A phenylalanine sits at the start of one helix of the target, a globin of the protozoan/cyanobacterial family from Pseudomonadota, and side chains from a 64-residue minibinder gather around its ring. Beyond it stretches a helical surface of alanines, leucines and a proline, bordered by arginines and asparagines.

Target: MRALIACLSLVVATAMAPQPAAALSDDALYRALGEKAGIERVIETLLHRSLADPRIADTFEGANFERLEEKLVLQICELAGGPCVYDGLSMADSHMGQELTTAHFNALVENLRAAMAAEGVGFRAQNRLLALLAPMHRDVVTKP

Starting binder: QYEDYEYIIINDEDVDDEDIVDYEFIEIEFYPDDDYYDYMKWVYRYKLKDGSTLDVGIAAYEPK

That phenylalanine is the target's F123, and it initially touches binder residues D12, V15, D17, I20, Y46 and V56. The binder's four strands cover the adjoining helices, with W42, Y44 and I58 meeting around target L130, while Y2, Y5 and Y7 lie against target P135.

All structures here are computed, and the effect of each substitution is judged from a model's assessment of the interface, not from measurement. Each variant is made from the parent sequence, meaning the best design so far, and is compared with it. Substitutions are always in the binder, and residues numbered above 64 always belong to the target.

## Variant 1: D12→E

Lengthening this acidic loop residue with D12→E leaves predicted binding about the same. The glutamate keeps a hydrogen bond to target N127 and adds a salt bridge and a backbone hydrogen bond with R124. However, it leaves F123, and binder Y7 and I9 lose contact with P135 and A131, respectively. Gains and losses may cancel, and the parent sequence stays.

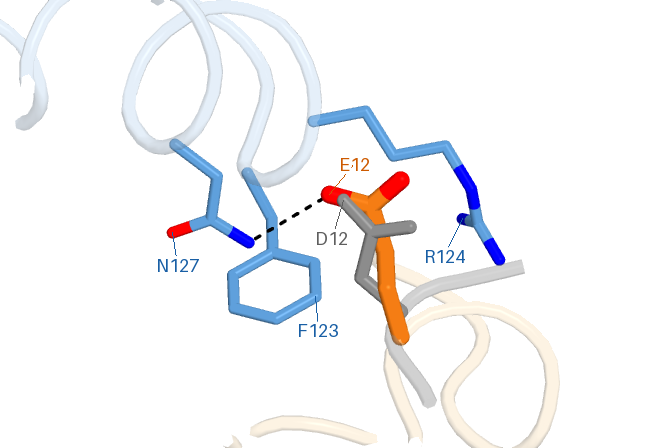
D12→E beside target F123, R124 and N127, with the old side chain gray, the new one orange and target residues blue. These views use one predicted model apiece and draw its polar contacts as dashes; a bond that most other predictions lack is treated as absent in the text.

## Variant 2: E3→R, Y44→F, V56→P

Together, E3→R, Y44→F and V56→P are predicted to impair binding severely. In the parent sequence, E3 has no stable target partner, Y44 rests against R113 and L130, and V56 touches F123. The variant cannot be placed reliably on the target. Proline lacks the backbone NH that pairs strands and may disrupt the fourth strand, though its effect is not isolated.

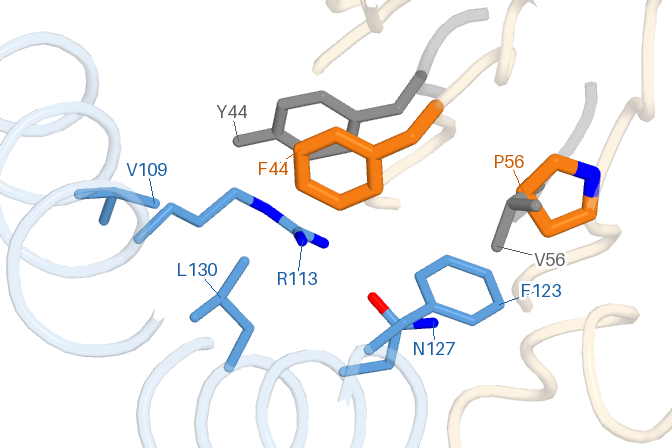
Y44→F and V56→P, overlaid on the parent's pose near target R113, F123 and L130.

## Variant 3: Y46→K

With Y46→K alone, the design is far less likely to bind, by the model. This third-strand tyrosine lies against target F123 and hydrogen-bonds to R113. No dependable pose emerges with lysine, which plausibly suffers both from lacking a ring and from bringing positive charge near an arginine.

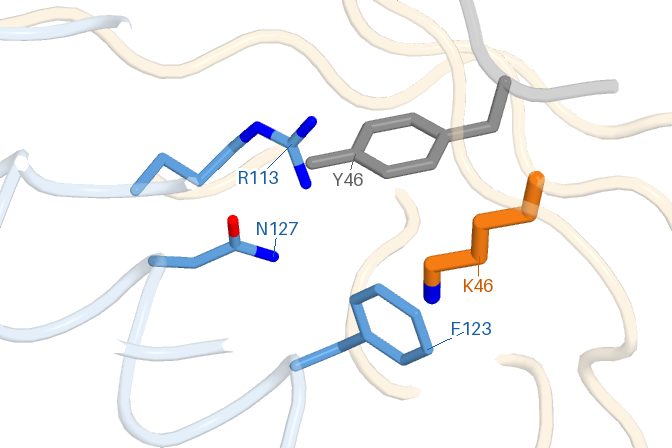
Y46→K with target R113, F123 and N127.

## Variant 4: Y37→E, W42→I

Predicted binding is weaker after Y37→E and W42→I, both in the third strand. Y37 makes no lasting target contact, whereas W42 spans F105, V109, L130 and A134 and hydrogen-bonds to N106. Isoleucine is hydrophobic too, but has neither the breadth nor the ring NH of tryptophan. That is the likelier cause, although the new pose is uncertain.

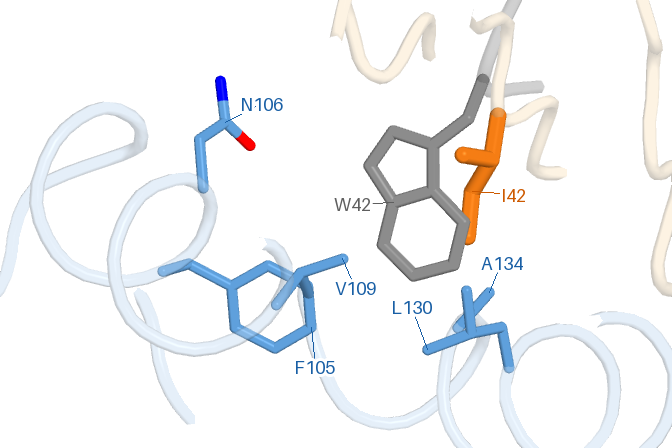
W42→I among target F105, N106, V109, L130 and A134.

## Variant 5: Y2→Q, D12→R

The loop substitutions Y2→Q and D12→R are predicted to impair binding. Y2 nestles against target M91, P135 and M136 and hydrogen-bonds to D139; glutamine holds none of these, and binder Q1 also releases D139. R12 loses the bond to N127 and only grazes R124, whose like charge may repel it. Either change could be responsible.

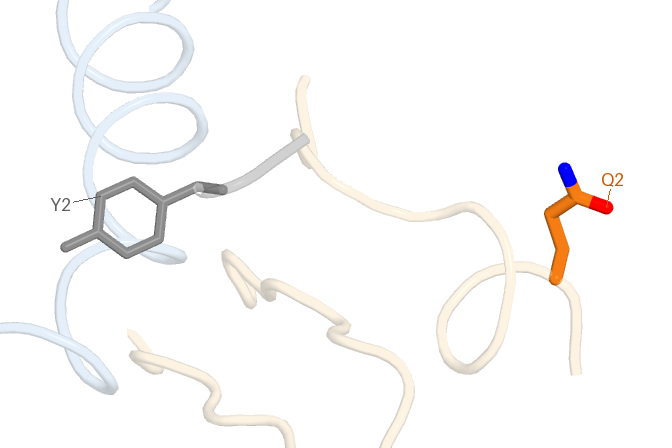
Y2→Q, with the old binder overlaid on the new pose and no target residue near enough to draw.

## Variant 6: I58→L

I58→L makes the design less likely to bind, by the model. From the fourth strand, isoleucine touches target N127, L130 and A131. Leucine misses A131, and a new contact between binder D17 and R124 does not appear to compensate. The two side chains are the same size, so the position of the branch seems to matter.

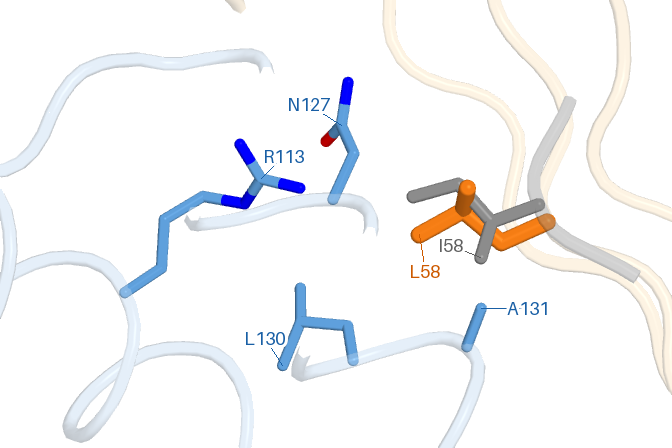
I58→L near target N127, L130 and A131.

## Variant 7: Y7→F, Y23→D, W42→L

Combining Y7→F, Y23→D and W42→L gives much weaker predicted binding. The parent's Y7 lies on target A131, L132 and P135, and its Y23 on R113, but the variant's placement is too uncertain to compare. A second setback on replacing W42 suggests that its broad ring matters, though neither variant changes it alone.

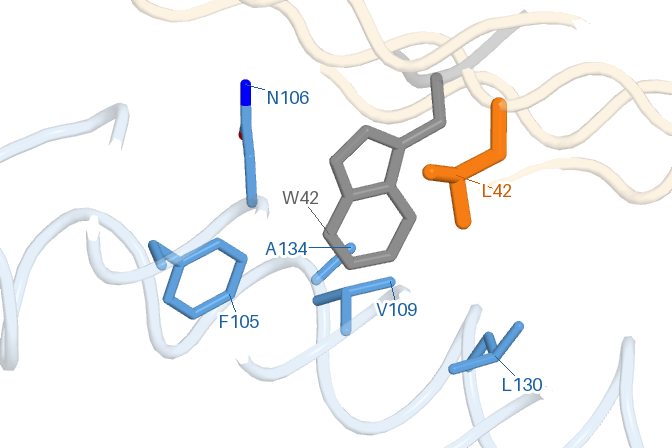
W42→L facing target F105, N106, V109, L130 and A134.

## Variant 8: Y5→F

Removing a hydroxyl with Y5→F is predicted to improve binding. The loop's ring stays on target P135 and now also meets R138, while binder I28 loses touch with T102. A less polar ring may settle more easily against the proline and the arginine's hydrocarbon stem. This variant becomes the parent sequence.

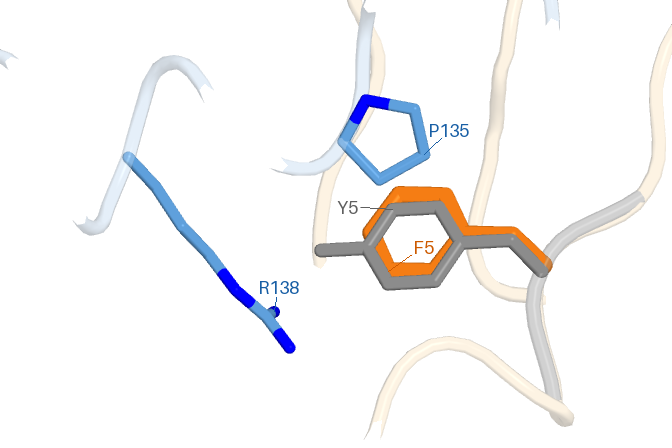
Y5→F beside target P135 and R138.

## Variant 9: Y7→D, D12→L, I28→Y

The model rates a design with Y7→D, D12→L and I28→Y far less likely to bind. D7 gives up the first strand's hold on target A131, L132 and P135, a nonpolar patch poorly suited to a charge, and binder Y2 slips off P135 and M136. L12 retains the backbone hydrogen bond to R124. Y28 reaches beyond N106 to T102 and H137, apparently without offsetting the losses.

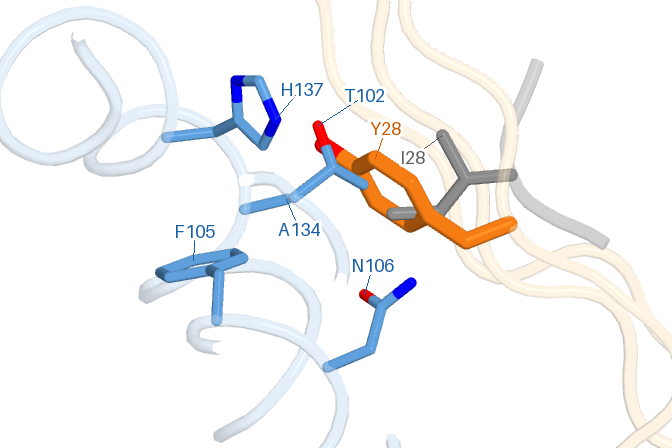
I28→Y near target T102, N106 and H137.

## Variant 10: I20→V, Y46→L

Predicted binding weakens with I20→V and Y46→L. Both smaller side chains still touch target F123, but leucine cannot make the hydrogen bonds that Y46 forms with R113 and N127 in this parent sequence. Hydrophobic contact alone may be insufficient at position 46, although the shorter loop residue could contribute.

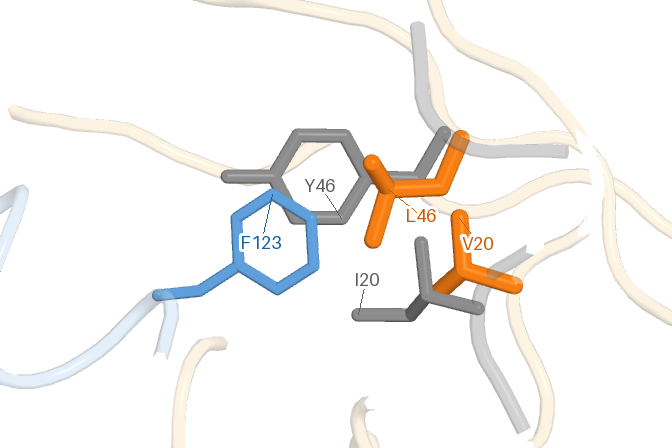
Y46→L and I20→V around target F123, with the old binder overlaid on the new pose.

## Variant 11: D12→E, F30→Y

Pairing D12→E with F30→Y is predicted to impair binding. E12 again forms a salt bridge with target R124 and a hydrogen bond to N127. Position 30, in the second strand, touches H137 with either ring, while binder Y46 loses its bond to R113. Since D12→E was neutral earlier, suspicion falls on the added hydroxyl, but the contacts offer no clear explanation.

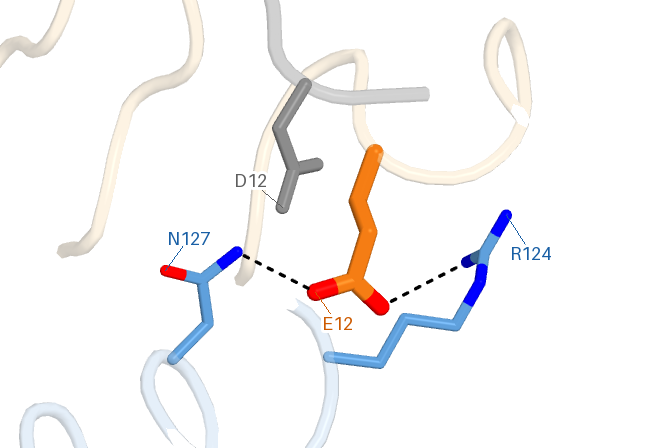
D12→E with target R124 and N127.

## Variant 12: Y23→F, Y46→W

Two aromatic exchanges, Y23→F and Y46→W, leave predicted binding much weaker. Both tyrosines contact target R113 and F123, and Y46 also bonds to N127. The model finds no convincing arrangement for the variant. Lost hydroxyls or crowding by tryptophan could each be to blame.

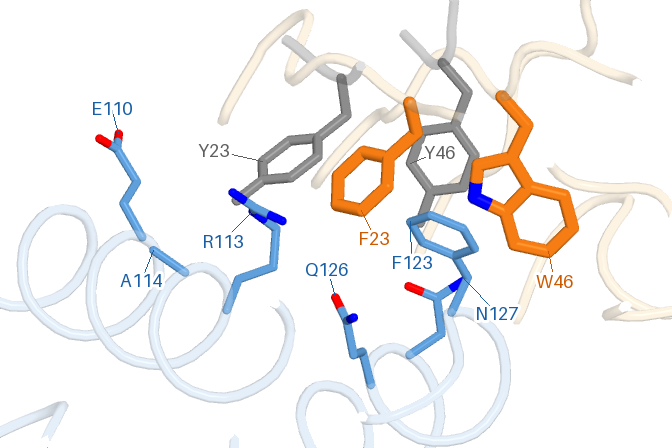
Y23→F and Y46→W near target R113, F123 and N127.

## Variant 13: D12→L, D17→M

After D12→L and D17→M, the design is far less likely to bind, by the model. In the parent's loop, D12 makes a backbone hydrogen bond to target R124, and D17 bonds to the backbone of F123 and R124. Aspartate suits the exposed NH groups at the start of a helix, and methionine would be a poor replacement. With no reliable pose and two changes, this remains an inference.

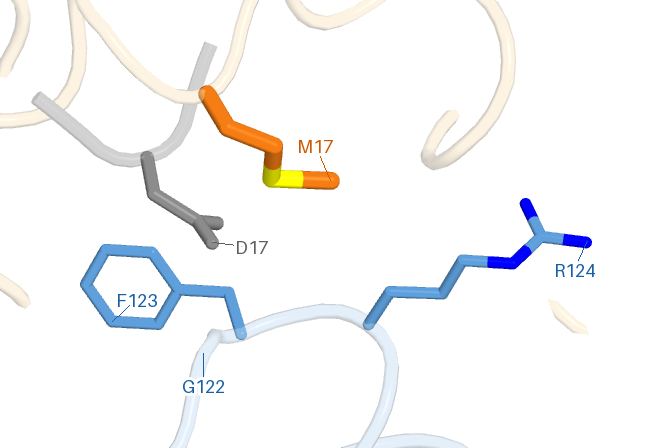
D17→M beside target G122, F123 and R124.

## Variant 14: I28→S, Y44→W

Predicted binding is stronger with I28→S and Y44→W. In the second strand, serine turns a packing contact with target N106 into a hydrogen bond. In the third, tryptophan keeps R113 and L130 and extends to E110, while binder F25 gains contact with N106 and E110. Better polar pairing and broader coverage may both help, and both substitutions enter the parent sequence.

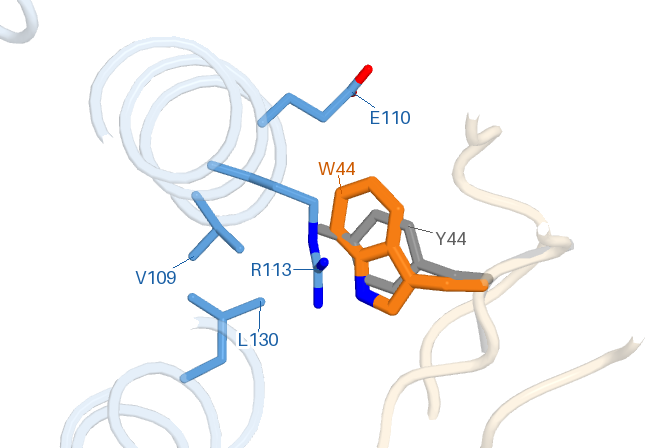
Y44→W near target E110, R113 and L130, with the old binder overlaid on the new pose.

## Variant 15: F5→T, E6→D

F5→T with E6→D is predicted to impair binding. Threonine still touches target P135 but no longer reaches R138, and binder Y2 packs less closely with D139. Neither acid at position 6 engages the target consistently, so the missing ring is the more plausible cause.

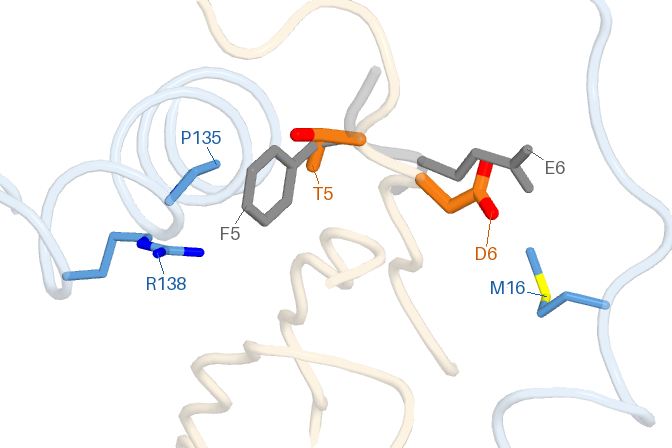
F5→T and E6→D with target M16, P135 and R138.

## Variant 16: F5→V, S28→V

Introducing two valines, F5→V and S28→V, makes predicted binding much weaker. V5 keeps target P135 but loses R138, and binder Y7 comes off P135. V28 touches N106 without serine's hydrogen bond. The result fits a preference for a ring at position 5, although position 28 may share the cost.

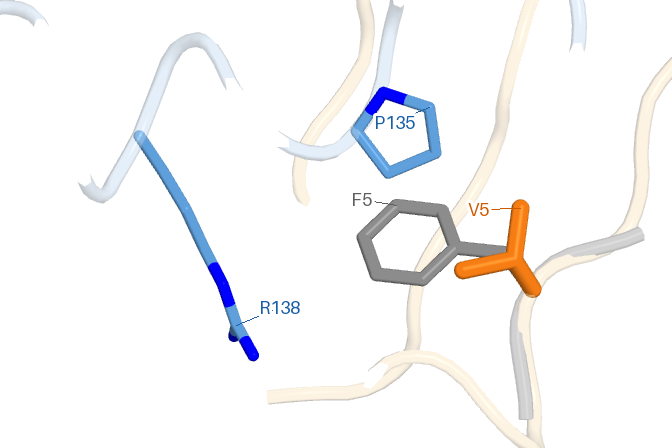
F5→V next to target P135 and R138.

## Variant 17: D12→L, E13→A, A59→E

D12→L, E13→A and A59→E together are predicted to impair binding greatly. L12 keeps its backbone bond to target R124 but loses the packing there and the hydrogen bond to N127 that D12 makes in this parent. A13 only brushes R124, where E13 had a backbone bond, and position 59 has no regular partner before or after. Although binder D17 gains a salt bridge to R124, removing two acids beside this arginine is probably costly.

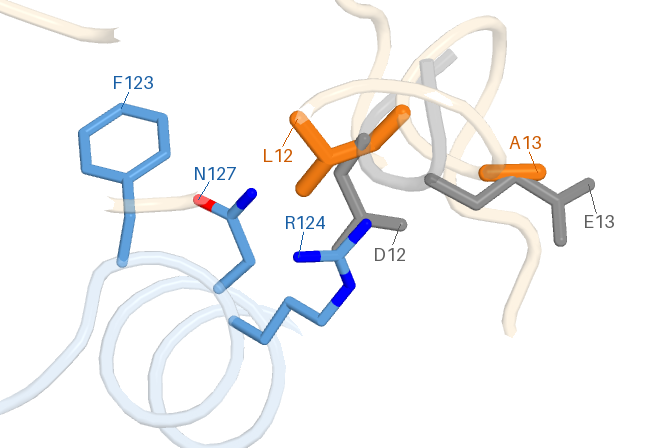
D12→L and E13→A near target F123, R124 and N127.

## Variant 18: D12→E, Y61→R, E62→I

With D12→E, Y61→R and E62→I, the design is far more likely to bind, by the model. The pose shifts, and E12 forms salt bridges with both target R124 and R128 while keeping N127. In the fourth strand, I62 trades glutamate's salt bridge with R138 for nonpolar contact with A134 and P135; position 61 still has no stable target contact. Binder P63 gains a backbone bond to R138, F5 moves from R138 to L132, and Y7 leaves L132 and P135.

D12→E brought no gain earlier, so the benefit may depend on the other substitutions and the shifted pose. All three pass into the parent sequence.

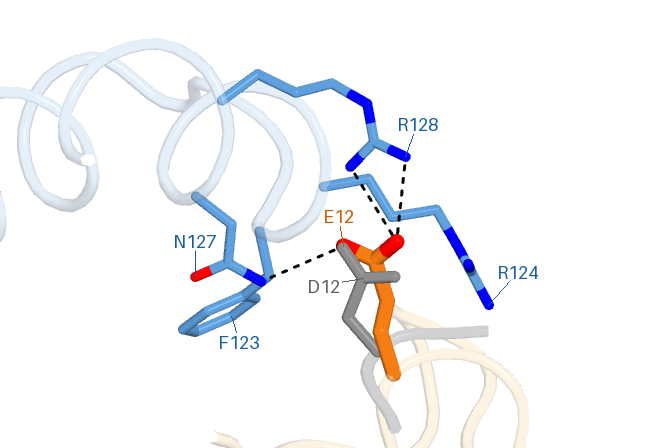
D12→E among target F123, R124, N127 and R128.

## Variant 19: M40→D

The single substitution M40→D leaves predicted binding far weaker. Methionine reaches from the third strand to target A134, whereas aspartate finds no lasting partner. New contacts from binder Y7 to R128 and Y23 to the backbone of A114 do not rescue it. A short, charged side chain probably fits poorly beside this nonpolar surface, and the parent sequence keeps M40.

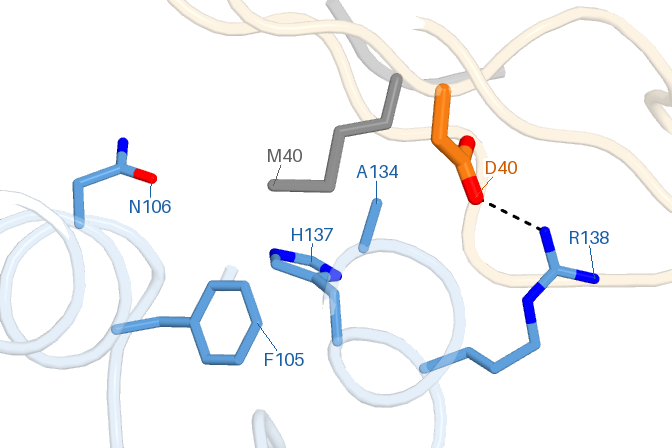
M40→D near target F105, A134 and H137.

## What the target favors

The best design is variant 18, whose predicted binding is far stronger than the starting binder's and whose interface is modelled with confidence. It carries Y5→F, D12→E, I28→S, Y44→W, Y61→R and E62→I.

Final binder: QYEDFEYIIINEEDVDDEDIVDYEFIESEFYPDDDYYDYMKWVWRYKLKDGSTLDVGIAARIPK

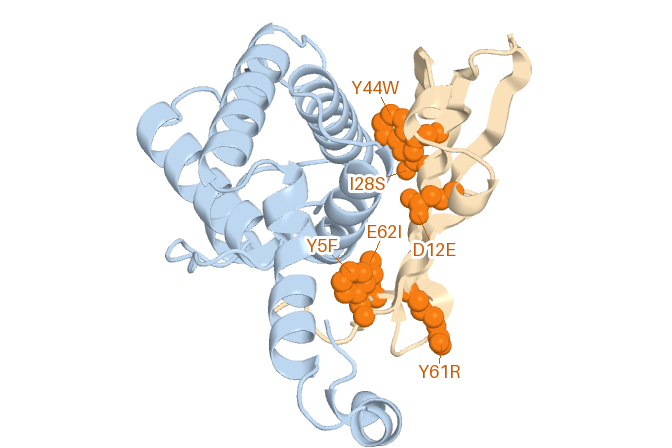
The final complex, with the target pale blue, the binder pale orange and side chains that differ from the start as orange spheres.

The predictions favor a broad hydrophobic center over target V109, L130, A131 and A134. The binder supplies it with tryptophans at 42 and 44, methionine at 40 and isoleucines at 58 and 62. Around target P135, they favor aromatic binder residues, with tyrosine at 2 and phenylalanine at 5. Target F123 is enclosed by binder I20, Y23 and Y46, the last offering both a ring and a hydrogen bond.

At the polar borders, the favored design places acids at binder positions 12 and 17, facing target R124, R128 and the start of their helix, and a small hydrogen-bonding residue at 28, facing N106.

Single substitutions give the clearest evidence, favoring F5 and arguing against aspartate at 40, lysine at 46 and even leucine at 58. Combined substitutions argue more tentatively against removing the rings at 2, 5, 7 or 42, putting hydrophobic or positive residues in place of the loop's acids, and introducing proline into the fourth strand.